The binder covers a largely nonpolar patch on UPF0125 protein RICGR_0110, from Gammaproteobacteria. Two leucines and a histidine sit in a short helical stretch that runs into a proline-containing loop, with backbone groups open to hydrogen bonding and lysines at the edges.

Target sequence: MPFFQVDVVFADRSGEKIISILVPPNTCILAAIKLSGILLHFPQIHFKKNKVGIFGKLCTLDTPINAGDRIEIYQPLLIDPKKIRVNRAQKQKTSPYR

The starting binder, an antibody Fv: VH: QVQLQESGPGLVKPSETLSLTCTVSGFSEGGNNIHWVRQAPGKGLEWLGVINDMEIYKYNTPFTSRLTISVDTSKNQFSLKLSSVTAADTAVYYCARQEKRSLEHWGQGTLVTVSS VL: EIVLTQSPDFQSVTPKEKVTITCRASQSVSSYLHWYQQKPDQSPKLLIKHASTLQSGIPSRFSGSGSGTDFTLTINSLEAEDAATYYCQQGETTRYTFGQGTKLEIK

Predicted structure:
């Protein structure tokens, strides 16, 4: 059973990190994320807040992966704008629907 | 505010195991990525390794055979064990908490002397 | 491993002068280069993160610049309390590395 390559991706305000790894057959999203070391780069990642997916499609952490998959860890959903205006200077950015 | 404090024996005999604990307290957002850094007397900072609350870790390459870093998440305690110590392991040992990609919060450090 | 080389190793400085410390990385660290100050018998203190972001409570005479492989810490008007050892650190990789340090003393 050959190992195969996947990418694990996360982006924050300072930039995007892409980590390529080789994984054994029957590896799931969570196992690949752990093997990549990306959680050591970004302590803010918590799977109660950050959803995951493959090529833009939401998946569960136990989803099996395939050769060439791009495993993505998404930014958490924004909280109510009224509750975050105290932090407004730190969070001003372009909406994706502008 | 996040606070870190190292504790453990200040004197360790050669060939034995150095064992330290870092207790993390205070309010913080996100998980704990805790690093261990040491500094021999009169020398620079040497990174030893990192561990997070999910027990994901990375060691500095020269230490992979002797170093064990672990976590007790119920107590917010992070431990370092370094086996087979020599006088070269005499240093001040720090734990530090990562914010994004830098070490923003440091303990006060604890001197460990390896001597007969 | 990413090696960080600081320059100079040591500098004796007159108060009020401008001080420049450089850090050169063996390969690109993007902007994930950080500066620490360490006074005798104290823990390192983060001064500047992500090349140029000044930490809260750090005097504005400190500044940082650079990206990629070449980075600079500047103290625009040295104060006596700035006598310390300064370290750069890269966070581009999961294995962090530090520069060898630059010791500043007051003339």
């Amino acid at each position: 059973m050959p190992f195969f390559q996947v990418d694990v991706v996360f982006a924050d305000r300072s930039g995007e990190k892409i980590i390529s790894i080789l994984v054994p057959p029957n590896t799931c999203i969570l196992a690949a994320i752990k093997l990549s070391g990306i959680l050591l780069h970004f302590p803010q990642i918590h799977f109660k807040k950050n959803k995951v997916g493959i090529f833009g499609k939401l998946c569960t952490l136990d989803t099996p992966i395939n050769a060439g998959d791009r495993i993505e860890i998404y930014q958490p959903l924004l909280i109510d704008p009224k509750k975050i205006r105290v932090n407004r200077a730190q969070k001003q950015k372009t909406s994706p629907y502008r | 505010q996040v606070q870190l404090q190292e504790s453990g024996p200040g004197l360790v005999k050669p060939s034995e195991t150095l064992s330290l604990t870092c207790t993390v307290s205070g309010f913080s957002e996100g998980g704990n990525n805790i690093h261990w850094v040491r500094q021999a007397p009169g020398k620079g900072l040497e990174w030893l390794g990192v561990i997070n609350d999910m027990e994901i870790y990375k060691y500095n390459t020269p230490f992979t055979s002797r170093l064990t870093i672990s976590v007790d998440t119920s107590k917010n305690q992070f431990s370092l064990k370094l086996s087979s110590v020599t006088a070269a392991d005499t240093a001040v040992y720090y734990c530090a908490r990562q914010e994004k990609r830098s070490l923003e919060h440091w303990g006060q450090g604890t001197l460990v002397t390896v001597s007969s | 491993e990413i090696v960080l080389t600081q320059s100079p190793d040591f500098q004796s400085v007159t108060p009020k002068e401008k001080v420049t410390i450089t850090c050169r990385a063996s390969q690109s660290v993007s902007s994930y280069l950080h500066w620490y100050q360490q006074k005798p018998d104290q823990s390192p203190k983060l001064l500047i993160k992500h090349a140029s972001t000044l930490q809260s409570g750090i005097p504005s005479r400190f500044s940082g610049s650079g990206s990629g492989t070449d980075f600079t810490l500047t103290i625009n008007s040295l104060e006596a309390e700035d006598a310390a050892t300064y370290y750069c650190q890269q966070g581009e990789t999961t294995r962090y590395t530090f520069g060898q340090g630059t010791k500043l003393e007051i003339k």

All structures and outcomes described here are computed, not measured. Binder residues carry H: or L: for the heavy or light chain, target residues have no prefix, and numbering is sequential along each chain. Each round is compared with the reference, the best design up to that point.

## Round 1: H:Q98T

In CDR-H3, H:Gln98 hydrogen-bonds to the backbone of Leu40 and His41 and rests against Pro43. With threonine there, the design ranks about the same, and the start remains the reference. Threonine keeps only the Pro43 contact, and H:Asn33 loses its backbone bonds too. A new bond from H:Arg101 to the His41 backbone may help compensate.

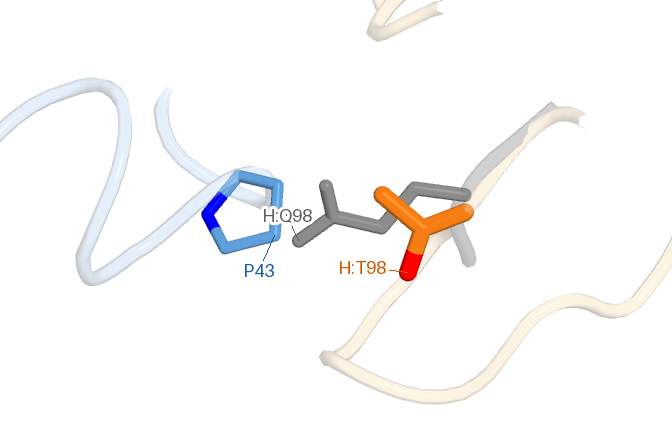
H:Q98T beside Pro43, with the old binder laid onto the new pose, the old side chain gray, the new one orange and the target blue. In every panel, a dashed line is a polar contact in that particular model; only those that persist from model to model count as bonds in the text.

## Round 2: H:R101Q

H:Arg101, also in CDR-H3, lies against Phe42 with its positive charge near Lys17. The swap to glutamine ranks far better and becomes the reference. H:Gln101 touches His41 and hydrogen-bonds to its backbone, while L:Tyr32 and L:Gly91 also engage that histidine. Both charge relief and a closer fit around His41 probably contribute.

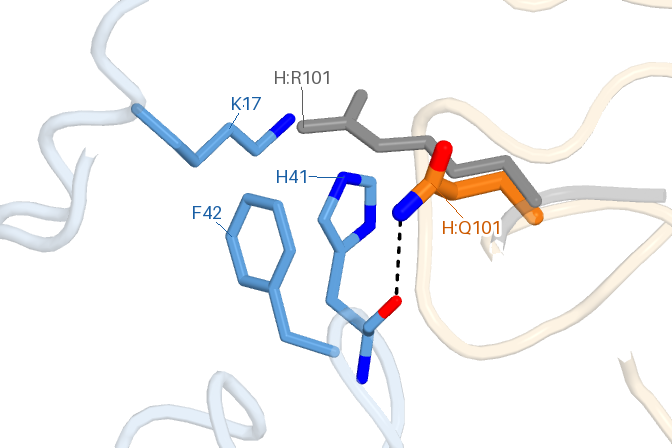
H:R101Q with Lys17, His41 and Phe42.

## Round 3: L:E92Y

L:Glu92 in CDR-L3 holds Lys17 through a salt bridge and a hydrogen bond from its own backbone. Tyrosine here gives a poorer predicted binder. The backbone bond survives, but a neutral ring cannot form the salt bridge, which likely explains the drop.

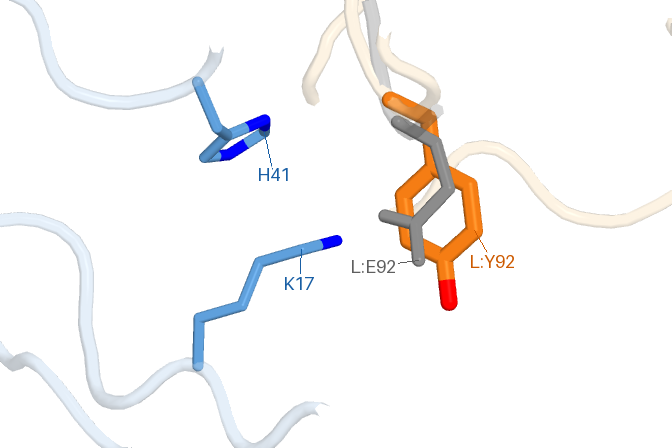
L:E92Y near Lys17 and His41.

## Round 4: H:N33L

Leucine replaces H:Asn33 of CDR-H1, which bonds to the Leu40 backbone and leans on Pro43. The variant ranks far worse. Leucine contacts Leu40 and Pro43, but its side chain cannot hydrogen-bond, and H:Met54 and H:Gln98 lose some packing. Covering a polar backbone group without giving it a partner is probably costly.

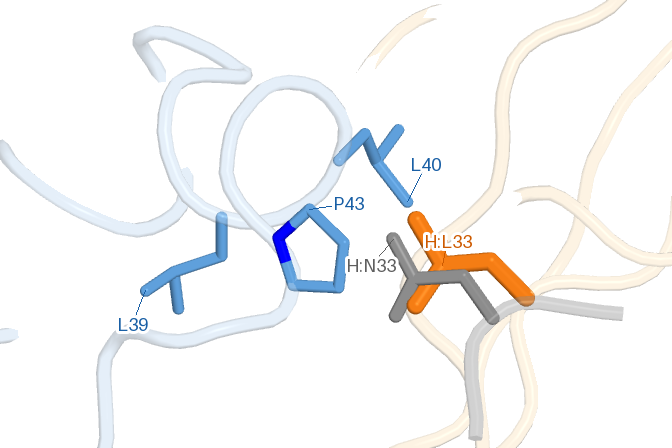
H:N33L against Leu39, Leu40 and Pro43.

## Round 5: H:K100S

H:Lys100 in CDR-H3 only grazes His41 and Pro43. Serine makes a better predicted binder and is carried forward. It touches the same residues just as lightly, and L:Tyr32 picks up a hydrogen bond to Ser14. The local contacts do not explain the gain, though a long, positive side chain may be unwelcome here.

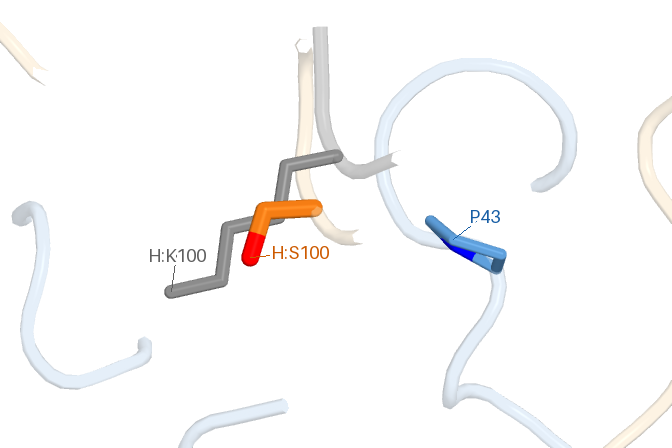
H:K100S next to Pro43.

## Round 6: H:F27T/H:I56K/L:T94Y

H:Phe27 in CDR-H1 has no lasting contact with the target, H:Ile56 in CDR-H2 sits against Lys34, Leu39 and Leu40, and L:Thr94 in CDR-L3 touches Gly37. Swapped together to threonine, lysine and tyrosine, they give a design that ranks far worse. It cannot be placed reliably on the target, so its contacts are unknown. A new lysine beside Lys34 and the leucines is a plausible problem, but no swap is tested alone.

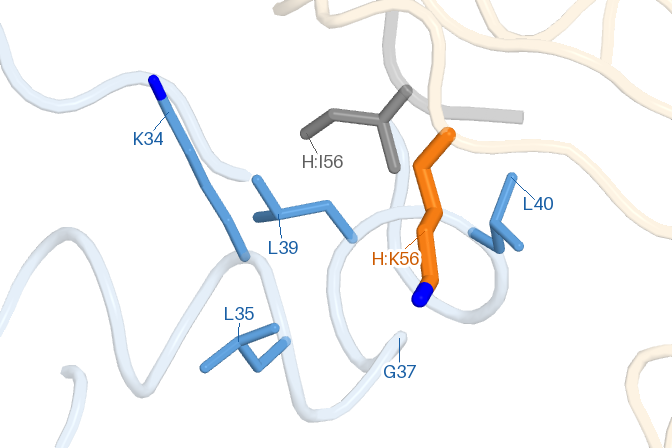
H:I56K among Lys34, Gly37, Leu39 and Leu40.

## Round 7: H:Q101H

Histidine takes the place of H:Gln101, which touches His41 and bonds to its backbone. The result is a far poorer predicted binder. The ring meets His41 and Phe42 but misses the backbone bond, and L:Tyr32 and L:Gly91 let go of His41. Glutamine's flexible amide seems to reach a geometry that the ring cannot.

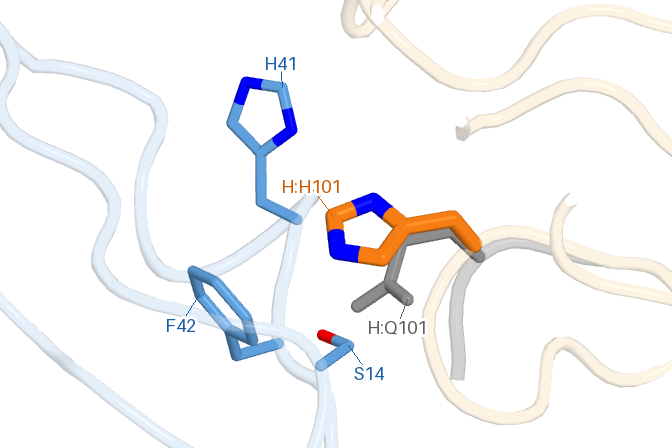
H:Q101H with Ser14, His41 and Phe42.

## Round 8: L:E92D

This swap shortens L:Glu92, the salt-bridge partner of Lys17, by one carbon. The ranking is essentially unchanged, and glutamate stays. Aspartate keeps both the salt bridge and the backbone bond, suggesting that charge matters more here than length.

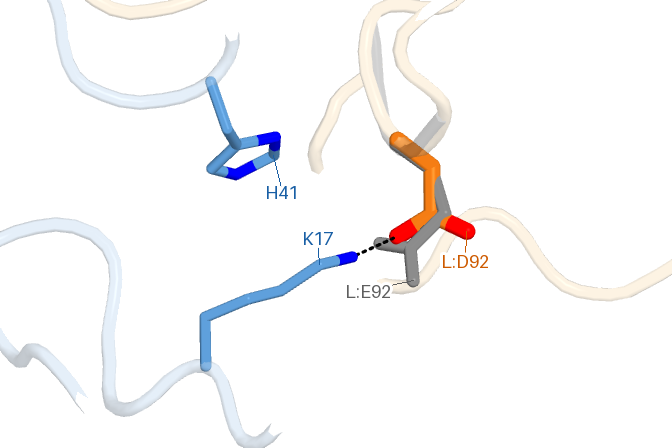
L:E92D near Lys17 and His41.

## Round 9: H:N52R/H:I56V/L:Y32A

In CDR-H2, H:Asn52 touches Leu40, and H:Ile56 covers Lys34, Leu39 and Leu40. L:Tyr32 in CDR-L1 bonds to Ser14 and lies against His41. With arginine, valine and alanine in their respective places, the design ranks better, and all three enter the reference.

H:Arg52 contacts Leu39 and hydrogen-bonds to the backbone of Leu39, Pro43 and Ile45. Valine preserves the isoleucine's contacts, while alanine gives up the tyrosine's. H:Gly31 and H:Asn33 gain bonds to the target backbone and H:Glu55 meets Lys34, although L:Gly91 loses its bond to His41. The arginine's network is a likely contributor, but this round cannot separate the swaps.

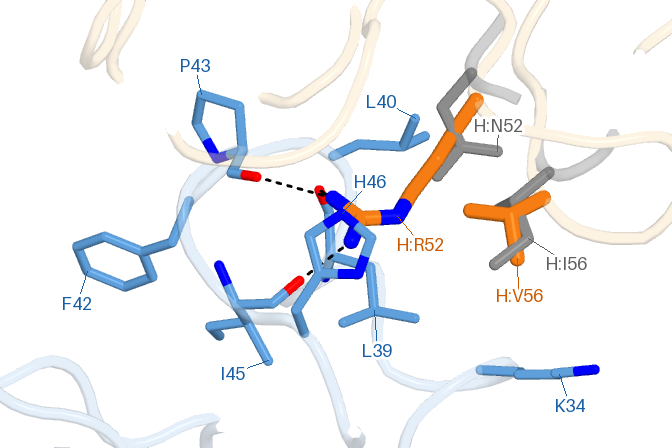
H:N52R/H:I56V with Lys34, Leu39, Leu40, Pro43 and Ile45.

## Round 10: H:R52M

H:Arg52, bonded to the backbone of Leu39, Pro43 and Ile45, becomes methionine, which is also long but uncharged. This ranks worse. Methionine still touches Leu39, but those hydrogen bonds vanish, along with the one between H:Gly31 and Pro43. The arginine's value appears to lie in its guanidinium group, which can donate to several carbonyls at once.

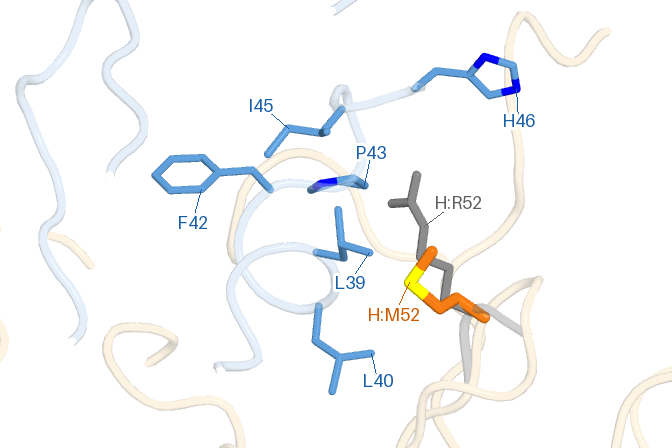
H:R52M beside Leu39, Pro43 and Ile45.

## Round 11: H:S100K

Lysine returns in place of H:Ser100, which just brushes His41 and Pro43. The design is a poorer predicted binder, in line with round 5. Lysine extends to faint contacts with Asp12 and Gln44 but forms nothing firm, so it may bring bulk and charge to the interface for no return.

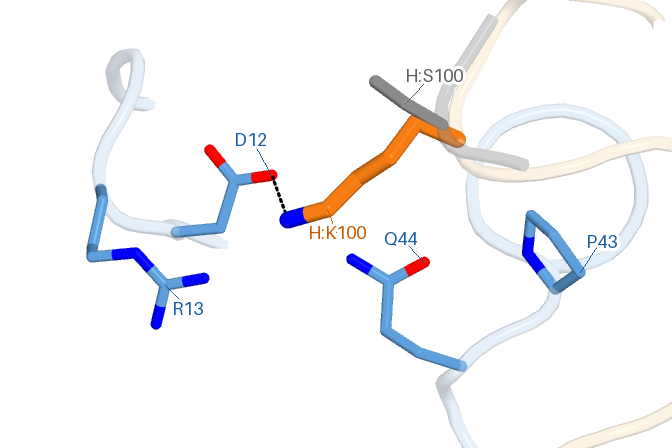
H:S100K with Asp12, Arg13, Pro43 and Gln44.

## Round 12: H:S100G

Glycine removes the side chain of H:Ser100, at the fringe of His41 and Pro43. The variant ranks level with the reference, which keeps serine. The same light contacts persist, so serine's advantage over lysine probably comes from being small and neutral rather than from its hydroxyl.

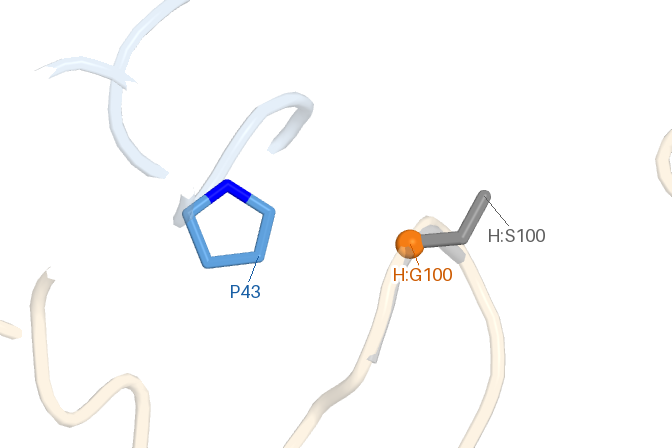
H:S100G next to Pro43.

## Round 13: H:Q98V

H:Gln98 now bonds to the Leu40 backbone and rests on Pro43. Putting valine there ranks far worse. The Pro43 contact remains, but the hydrogen bond goes, H:Gly31 loses its bond to Pro43, and H:Gln101 no longer packs against His41. Similarly shaped threonine also loses the Leu40 bond in round 1, yet is tolerated. Its polarity or the different surrounding residues may account for the contrast.

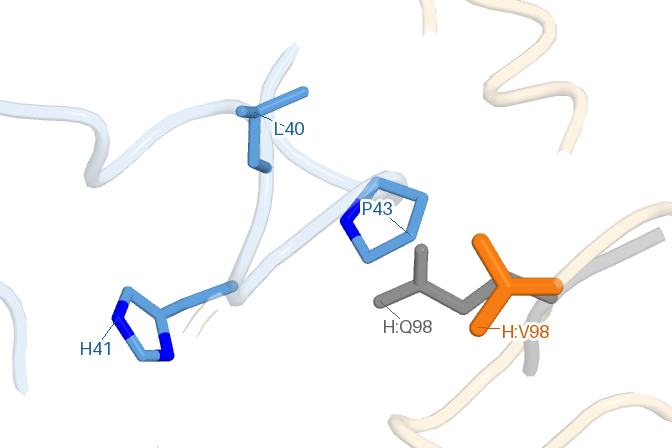
H:Q98V against Leu40, His41 and Pro43.

## Round 14: H:Q101R

H:Gln101, touching His41 and bonded to its backbone, reverts to arginine. A poorer predicted binder results. Both interactions disappear and a positive charge again sits near Lys17, supporting the reading of round 2.

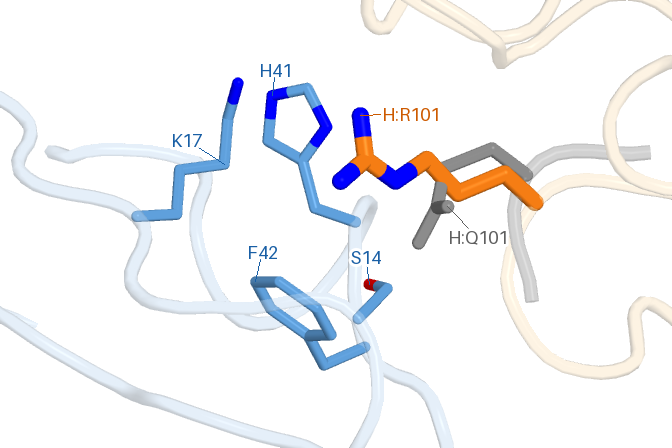
H:Q101R with Ser14, Lys17, His41 and Phe42.

## Round 15: H:N33E/H:S100R/L:T94V

Glutamate replaces H:Asn33, which bonds to the Leu39 and Leu40 backbone and touches Pro43. Arginine replaces the lightly engaged H:Ser100, and valine replaces L:Thr94, which lies on Gly37 and Leu40. The combination ranks far worse, and no dependable bound arrangement emerges. An acid facing backbone carbonyls and a long cation at H:100 are both suspect given earlier rounds, but their effects cannot be separated from the valine's.

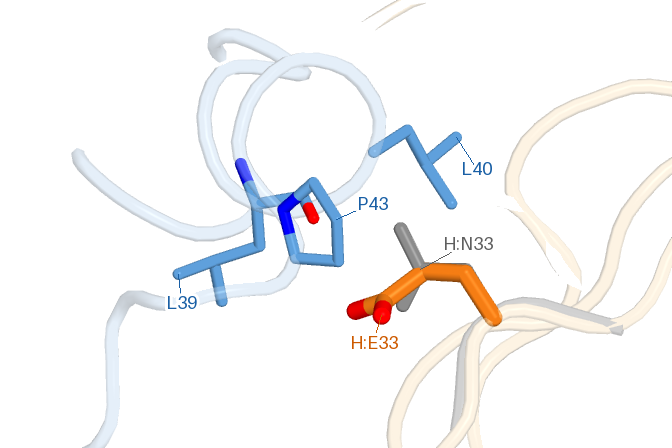
H:N33E near Leu39, Leu40 and Pro43, with the variant laid onto the earlier design's pose.

## Round 16: H:N33I/H:K58Y/H:Q98T

H:Asn33 and H:Gln98 both bond to the target backbone and contact Pro43, while H:Lys58 in CDR-H2 hardly reaches Leu40. Swapping all three gives a far poorer predicted binder. H:Ile33 meets Leu40, Phe42 and Pro43 without hydrogen bonds, H:Tyr58 and H:Thr98 make only glancing contact, and H:Gln101 loses its bond to His41. The loss of backbone bonds is the likely cause, though no single swap can be blamed.

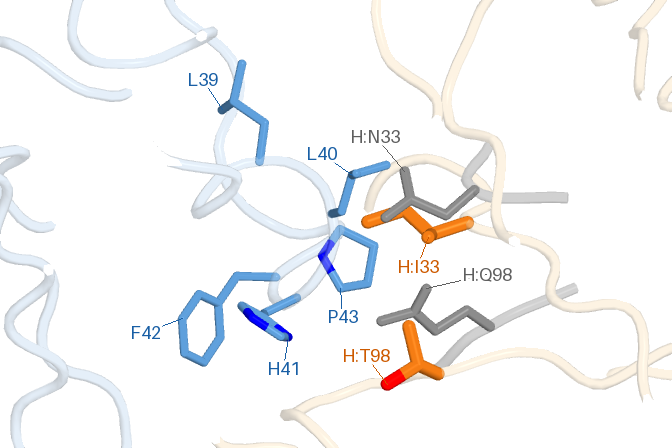
H:N33I/H:Q98T along the target from Leu39 to Pro43.

## Round 17: H:G30T

H:Gly30 in CDR-H1 skims Pro43, Gln44 and His46. Threonine leaves the ranking about where it is and is not kept. It settles against Pro43 and Gln44, but extra contact at this edge seems to add little.

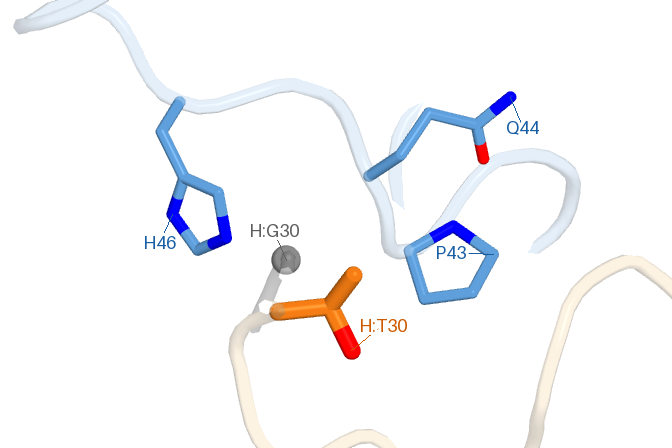
H:G30T beside Pro43, Gln44 and His46.

## The overall best

The round 9 design is the best overall and ranks far better than the start. It carries H:N52R/H:I56V/H:K100S/H:R101Q/L:Y32A, and its interface is predicted with confidence.

Final sequence: VH: QVQLQESGPGLVKPSETLSLTCTVSGFSEGGNNIHWVRQAPGKGLEWLGVIRDMEVYKYNTPFTSRLTISVDTSKNQFSLKLSSVTAADTAVYYCARQESQSLEHWGQGTLVTVSS VL: EIVLTQSPDFQSVTPKEKVTITCRASQSVSSALHWYQQKPDQSPKLLIKHASTLQSGIPSRFSGSGSGTDFTLTINSLEAEDAATYYCQQGETTRYTFGQGTKLEIK

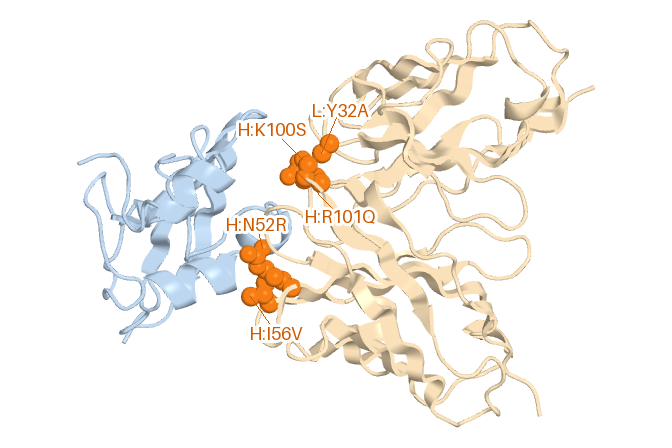
The whole final complex, with the target pale blue, the binder pale orange and the side chains that differ from the start as orange spheres.

## What this target wants

Although the patch is largely nonpolar, the predictions favor side chains that hydrogen-bond to its backbone between Leu39 and Ile45: H:Asn33, H:Arg52, H:Gln101 and, at least in the final design, H:Gln98. Around them, H:Val50 and H:Val56 supply nonpolar cover for the leucines. An acid at L:92, either glutamate or aspartate, pairs with Lys17, and H:Glu55 pairs with Lys34. At H:100, a small neutral residue such as serine or glycine is preferred.

The predictions disfavor trading those hydrogen-bond donors for hydrophobic side chains, even ones that still touch the target. They also argue against histidine or arginine at H:101, lysine at H:100, and leaving Lys17 without its acidic partner.